Minibinder design against a GFA family protein

The target, a GFA family protein from Hyphomicrobiales or possibly one domain of it: MTIDHPSYTGKCLCGAVHYEVNGILDDPHLCHCGQCRRQSGHFTAGVGAKRAELSVTGEDKLIWYRSSSFAARGFCSACGSILFWDDGSDRVGINMGSLDQPTGLKLERHIFVEDKADYYDIDDDLPQFIGLDQPKKLTEAGSR

The starting 81-residue binder: QLIKFNEGYLSLTDWLDYFKKVEEGKGFSELDVKTLLHKFDKEKFGEDGYPAKSSLSPEERFELIVKFIKKEFKKLKKERQ

Here is the predicted structure of the unmutated complex.
Amino acid sequence: MTIDHPSYTGKCLCGAVHYEVNGILDDPHLCHCGQCRRQSGHFTAGVGAKRAELSVTGEDKLIWYRSSSFAARGFCSACGSILFWDDGSDRVGINMGSLDQPTGLKLERHIFVEDKADYYDIDDDLPQFIGLDQPKKLTEAGSR
Amino acid sequence: QLIKFNEGYLSLTDWLDYFKKVEEGKGFSELDVKTLLHKFDKEKFGEDGYPAKSSLSPEERFELIVKFIKKEFKKLKKERQ
Repeated sequence: MTIDHPSYTGKCLCGAVHYEVNGILDDPHLCHCGQCRRQSGHFTAGVGAKRAELSVTGEDKLIWYRSSSFAARGFCSACGSILFWDDGSDRVGINMGSLDQPTGLKLERHIFVEDKADYYDIDDDLPQFIGLDQPKKLTEAGSR
Repeated sequence: QLIKFNEGYLSLTDWLDYFKKVEEGKGFSELDVKTLLHKFDKEKFGEDGYPAKSSLSPEERFELIVKFIKKEFKKLKKERQ
């Protein structure tokens, strides 16, 4: 069965870059790493899409900053909105703040909590991971 | 393709393909490789990221990463024995 309309849509603040996802978005998470903090001013909410199911319009307005040995971060050249994290695999990270509302998504976990800034606490009961997939004991993160 | 990686940079897929072909990489998963790439970046450049201001050539970066990850593979094999 073919979907006649996209499952999700999103865009940057000014609208110069916009995208459609024809498929599932999975692993909605908060990333507390230092790069996410410096780029966004706090932390980023991310979700994964299959590359084959993501269509982007306005790619000439995207700037790609190579932020690691294997991945890059995509943002709008006109308005600065953070949109994508791309490691060249079959999946692309999407900044959840760029999705059009309503999304129907809920955050499922925290990653890279070992790099969390000191000016906030994590007060929910979601699973916390030291890095990408190594669990952290809840009592250390949830004691506040 | 959303980003071009063949302009002096390797994607995660490129790194996985490379380490599948070397003896030192036997028994290590995609997650192991990705974790070690994150560790390399953090140890070499800190939390602020892989610097655009690095003076290393693409070849020098490749050799450094390969040396680092092979060393980490040796450590992991010992720990998992």

The site centers on the target's Ser67–Ala71 loop, neighboring strands bearing Trp64 and Asp86, and the loop around Phe112. All structures and outcomes here are computed, not measured, and real binding may differ. Each round is compared with the reference, the best design so far. Substituted residues are the binder's, and the partners they touch are the target's.

1. The binder takes asparagine in place of Asp41, which hydrogen-bonds to target Ser69; glutamine in place of Glu47, which pairs with Arg37; and lysine in place of Ile65, which grazes Ser69. Computationally, it binds far less favorably than the reference. No reliable pose emerges, so losing the two carboxylates is only a possible cause.

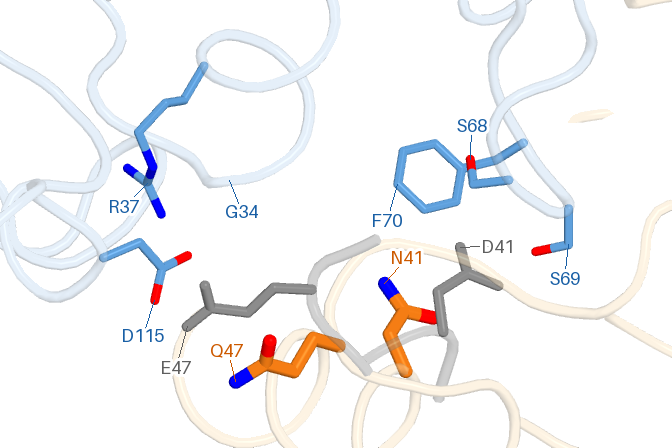
Asparagine at 41 and glutamine at 47 near target Arg37, Ser69 and Asp115, with old side chains gray, new ones orange and target residues blue. Only one of the repeated predictions is pictured each time, with dashes for its possible hydrogen bonds; only those that persist from model to model count as bonds in the text.

2. This round puts arginine in place of Leu31, near target Asp133; phenylalanine in place of His38, against Phe70 and Phe112; asparagine in place of Asp48, paired with Arg38; and histidine in place of Ile65. The binder is expected to attach about as firmly. Binder Phe38 adds Trp85, Arg31 pairs with Asp133 and His65 hydrogen-bonds to Ser69, perhaps offsetting the salt bridge lost at 48.

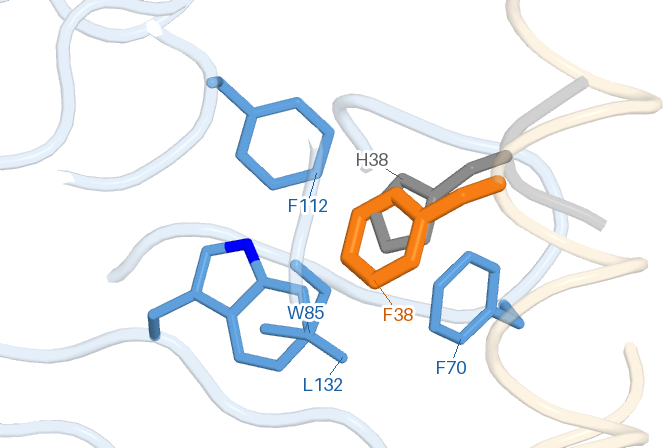
Phenylalanine at 38 with target Phe70, Trp85 and Phe112.

3. Alanine goes in place of Ile3, which rests on target Trp64, Ala72 and Asp86, with phenylalanine in place of His38 and threonine in place of Gly49, which skims Gln35 and Ser67. Predicted binding holds steady. Binder Ala3 trades Ala72 packing for a backbone hydrogen bond to Asp86, suggesting that bulk is dispensable there.

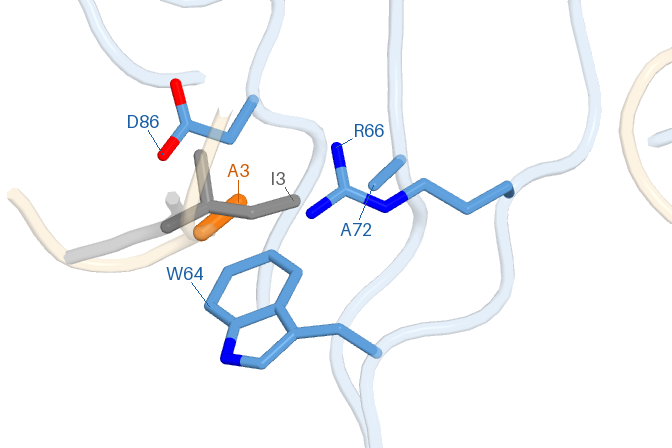
Alanine at 3 with target Trp64, Ala72 and Asp86.

4. The substitutions are serine in place of Ile3 and phenylalanine in place of Trp15, which lies on target Phe70. Computationally, the binder compares about evenly with the reference. Binder Ser3 hydrogen-bonds to Asp86 through both backbone and side chain, possibly compensating as Phe15 loses touch with the target.

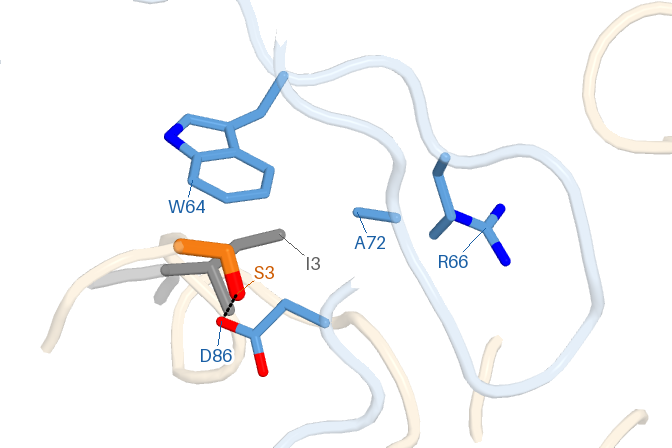
Serine at 3 with target Trp64 and Asp86.

5. Valine goes in place of Ile3; leucine in place of Phe5, which covers target Phe70, Ala71, Asp87 and Gly88; glutamine in place of Lys42, paired with Glu114 and Asp115; and alanine in place of Glu47. The binder is expected to attach less firmly. Its placement is uncertain, though removing an aromatic ring and two paired charges could plausibly cost grip.

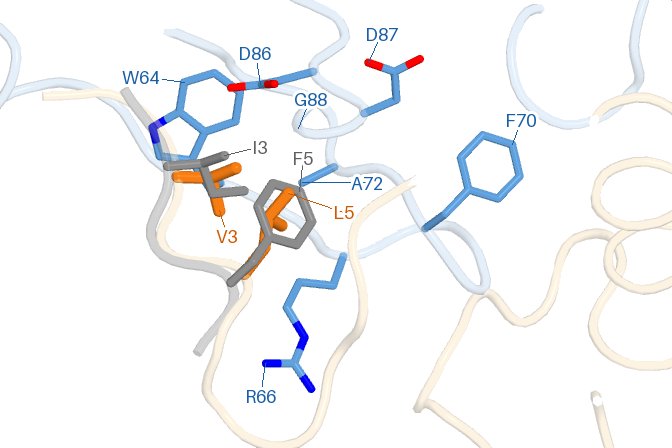
Valine at 3 and leucine at 5 near target Trp64, Phe70 and Asp87.

6. The binder takes glutamate in place of Lys4, whose backbone bonds to target Arg66; serine in place of Thr13, which bonds to Gly88; lysine in place of Leu31; and histidine in place of Gly49. Predicted binding weakens. Without a dependable pose, the cause stays open.

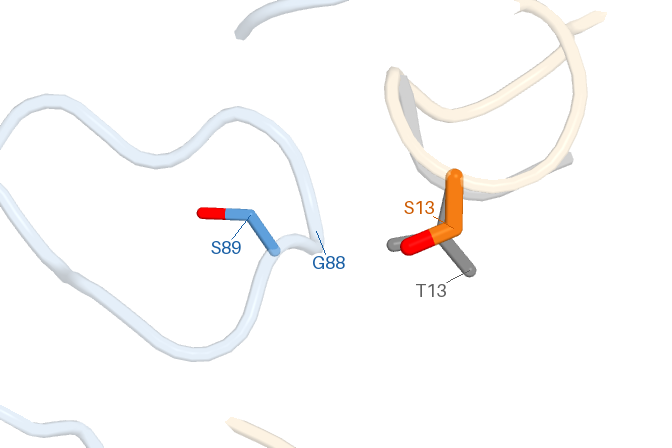
Serine at 13 with target Gly88 and Ser89.

7. This round combines lysine in place of Leu31, phenylalanine in place of His38, and alanine in place of Tyr50, which lies along target Ser67–Ser69. Computationally, the binder compares favorably and becomes the reference. Binder Lys31 meets Asp133, Phe38 reaches Trp85, and the backbone at 48 and 49 bonds to target Gln35. Shedding the tyrosine may let the binder settle closer, although no substitution is isolated.

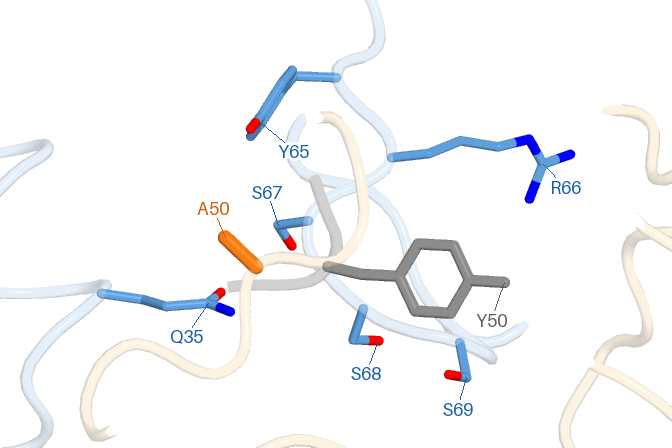
Alanine at 50 with target Gln35, Tyr65 and Ser67–Ser69.

8. Leucine goes in place of Phe5, isoleucine in place of Leu10, tyrosine in place of Lys34, and tryptophan in place of Phe38. All four old residues touch target Phe70, Leu10 only lightly, and binder Lys34 also pairs with Asp87. The binder is expected to attach far less firmly. No trustworthy pose results; two larger rings may crowd Phe70, and the lysine's charge is gone.

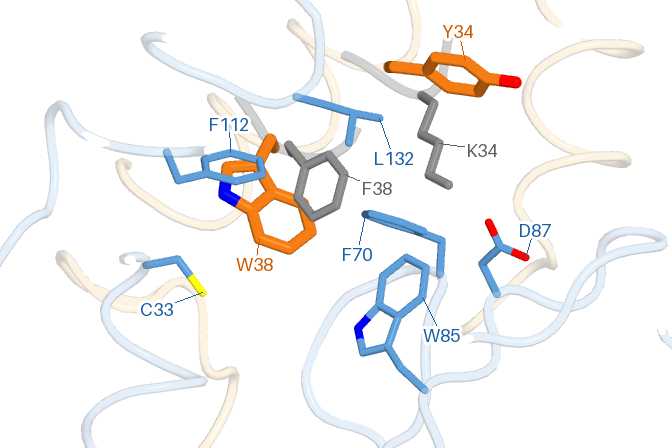
Tryptophan at 38 and tyrosine at 34 near target Phe70, Trp85 and Asp87.

9. The substitutions are aspartate in place of Glu7 and leucine in place of Lys53, neither of which has a lasting contact. Predicted binding holds steady. Binder Asp7 pairs with target Arg66 and Leu53 rests on Ser68, but losses at Gly88, Trp85 and Arg37 may cancel these gains.

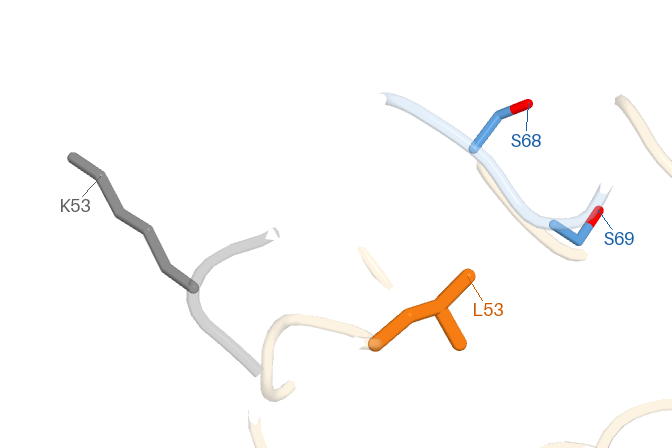
Leucine at 53 near target Ser68 and Ser69, with the old binder overlaid on the new pose.

10. Alanine goes in place of Gly49, whose backbone bonds to target Gln35, and tyrosine in place of Arg61, which has no regular partner. Computationally, the binder compares unfavorably. Neither new residue engages the target, and the lost Gln35 bond may contribute, along with binder Lys34 slipping off Phe70 and Trp85.

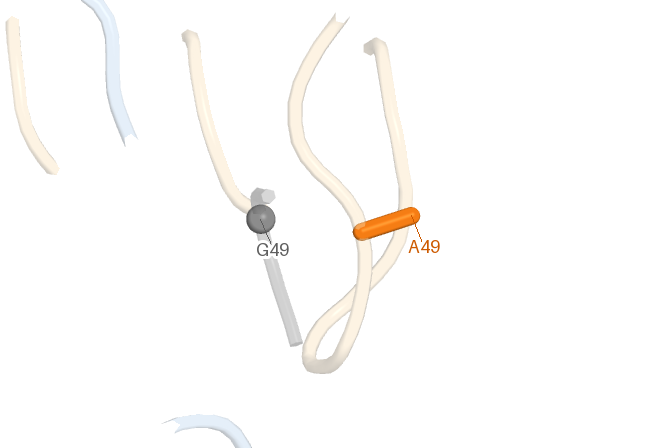
Alanine at 49, with the old binder overlaid on the new pose.

11. The binder takes alanine in place of Ile3, on target Trp64, Ala72 and Asp86, plus leucine in place of Lys53, alanine in place of Ser55 and methionine in place of Ile69, three residues without steady contacts. It is expected to attach more firmly and becomes the reference. Binder Ala3 bonds to Asp86, Leu53 meets Ser68, and Trp15 engages Ser69 and Phe70. Together these may outweigh the lost Gln35 bonds, though Ala3 and Leu53 each appeared earlier without net gain.

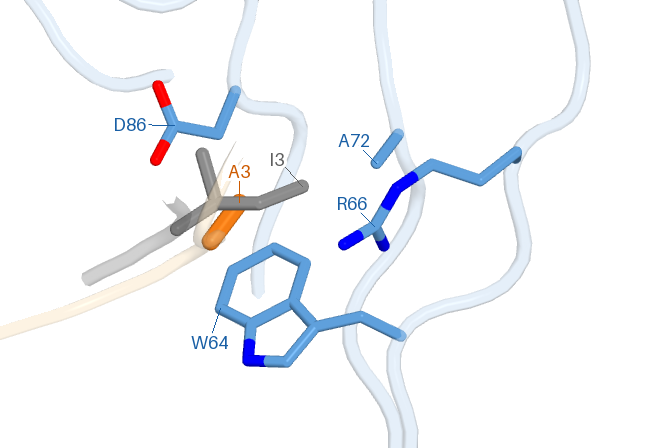
Alanine at 3 with target Trp64, Arg66 and Asp86.

12. Threonine goes in place of Gly49, now just brushing target Gln35 and Ser67, and glutamine in place of Ser54, which has no stable contact. Predicted binding improves, and both carry forward. The new side chains touch only lightly, so the benefit may be indirect: binder Glu47 pairs with target Arg38, and Leu53 extends to Ser69.

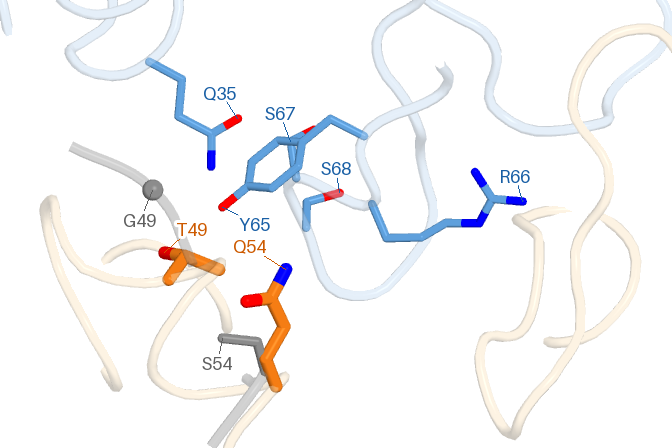
Threonine at 49 and glutamine at 54 near target Gln35 and Tyr65–Ser68.

13. This round puts arginine in place of Glu30, at the edge of target Ser89, and valine in place of Ala50, now against Tyr65 and Ser67. Computationally, the binder compares unfavorably. Binder Arg30 gains a salt bridge to Asp90 and Val50 keeps both partners, but Leu53 leaves Ser69. The branched valine may hold its helix slightly away.

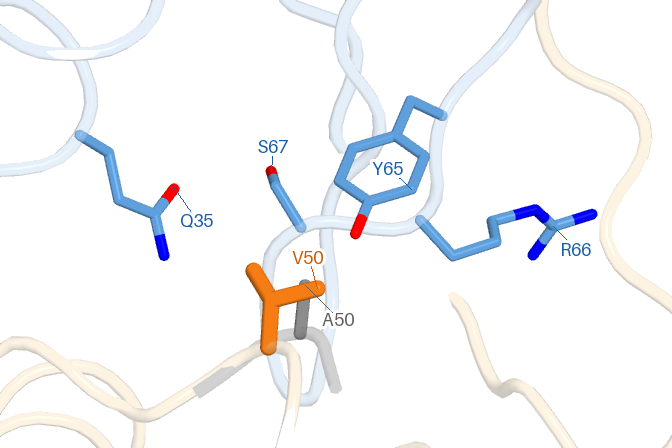
Valine at 50 with target Tyr65 and Ser67.

14. The substitutions are aspartate in place of Ala50; arginine in place of Gln54, which grazes target Tyr65 and Arg66; and threonine in place of Ser57, which has no partner. The binder is expected to attach far less firmly. None makes steady contact, and binder Leu53 loses Ser68 and Ser69. Burying a charge at 50, or bringing one arginine near another, could dislodge this helix.

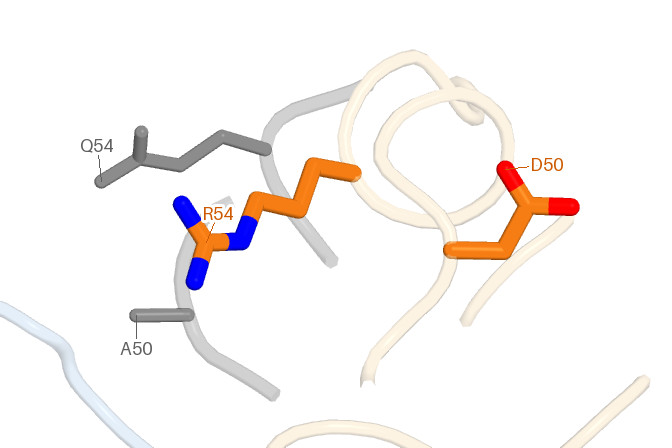
Aspartate at 50 and arginine at 54, with the old binder overlaid on the new pose.

15. Aspartate goes in place of Asn6, which lacks a steady partner, and glutamate in place of Thr35, which skims target Gln134. Predicted binding improves, making this the reference. Binder Asp6 and Glu7 both pair with Arg66, and Leu12 gains a backbone bond to Phe70. These seem likelier reasons than Glu35, which sits near the similarly charged Asp133.

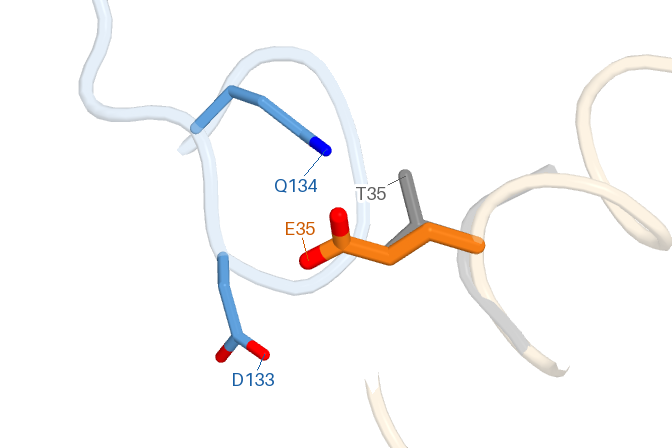
Glutamate at 35 with target Asp133 and Gln134.

16. Three substitutions enter together: leucine in place of Ala3, bonded to target Asp86; histidine in place of Phe38, against Phe70, Trp85 and Phe112; and tyrosine in place of Ala50. Computationally, the binder compares very unfavorably. Binder Leu3 regains Ala72 but loses the backbone bond, His38 loses Trp85, and Tyr50 trades Ser67 for Arg66. Bulk at 3 and 50 may prevent close seating.

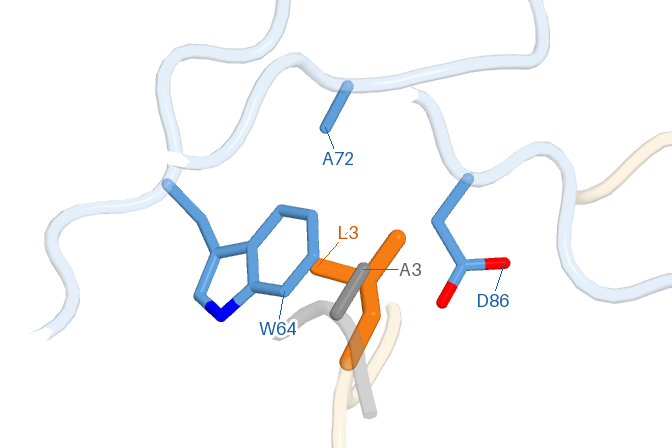
Leucine at 3 with target Trp64, Ala72 and Asp86.

17. The binder takes asparagine in place of Glu30, near target Ser89, and methionine in place of Phe38. It is expected to attach far less firmly. Binder Asn30 has no steady partner, Met38 exchanges Trp85 for Leu132, and Glu7 releases Arg66. A flexible chain probably fills the aromatic patch less well than a phenyl ring.

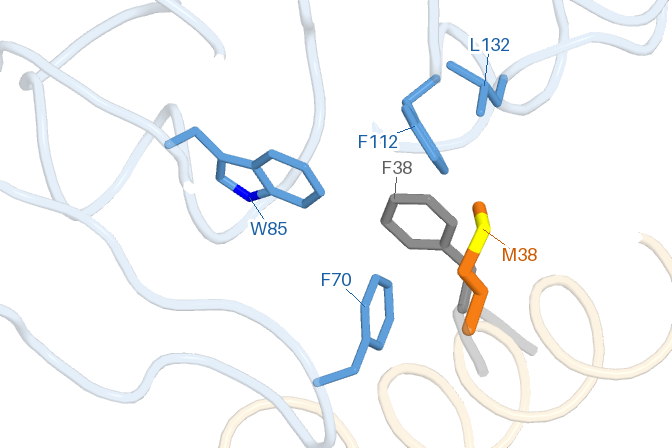
Methionine at 38 with target Phe70, Trp85, Phe112 and Leu132.

18. Threonine goes in place of Glu35, beside target Asp133; tyrosine in place of Ala50, on Tyr65 and Ser67; and serine in place of Gln54, which brushes Tyr65. Predicted binding weakens sharply, even with the like-charge pairing removed. Binder Tyr50 keeps only Tyr65, and Glu7 again loses Arg66, consistent with a shortage of room at 50.

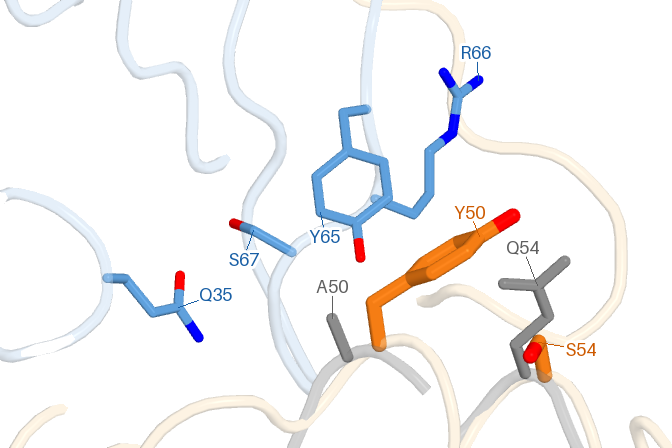
Tyrosine at 50 and serine at 54 near target Tyr65, Arg66 and Ser67.

The best design comes from round 15, with a confidently modelled interface and predicted binding far better than at the start: QLAKFDEGYLSLTDWLDYFKKVEEGKGFSEKDVKELLFKFDKEKFGEDTAPALQALSPEERFELIVKFMKKEFKKLKKERQ

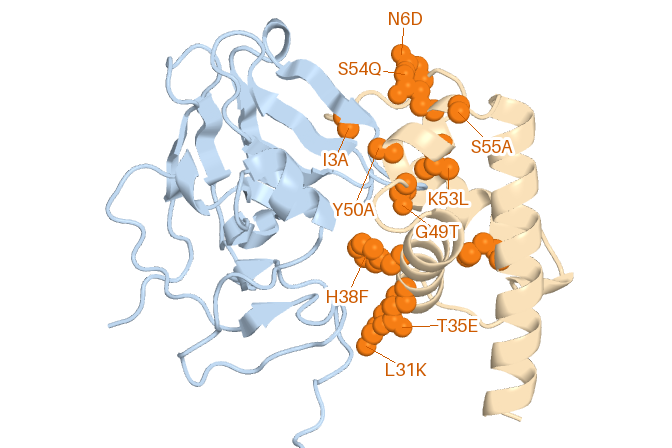
The final complex, with the target pale blue, the binder pale orange and side chains that differ from the start as orange spheres.

The predictions favor a binder that surrounds target Phe70 with Phe5, Trp15, Leu37 and Phe38, the last also reaching Trp85 and Phe112. They favor small residues at binder 3, where the backbone can bond to Asp86, and at binder 50, against Tyr65 and Ser67, with Leu53 covering Ser68 and Ser69. In the preferred model, binder Asp41 hydrogen-bonds to Ser69, acids at 6, 7 and 47 meet target Arg66 and Arg38, and lysines at 31, 34 and 42 meet Asp133, Asp87 and Glu114/Asp115.

The models argue against bulk or negative charge at binder 50, replacing Phe5 or Phe38, and removing the charges at 34, 41, 42 or 47. Every round changes several residues, so these preferences remain inferences, and an added salt bridge does not by itself ensure better predicted binding.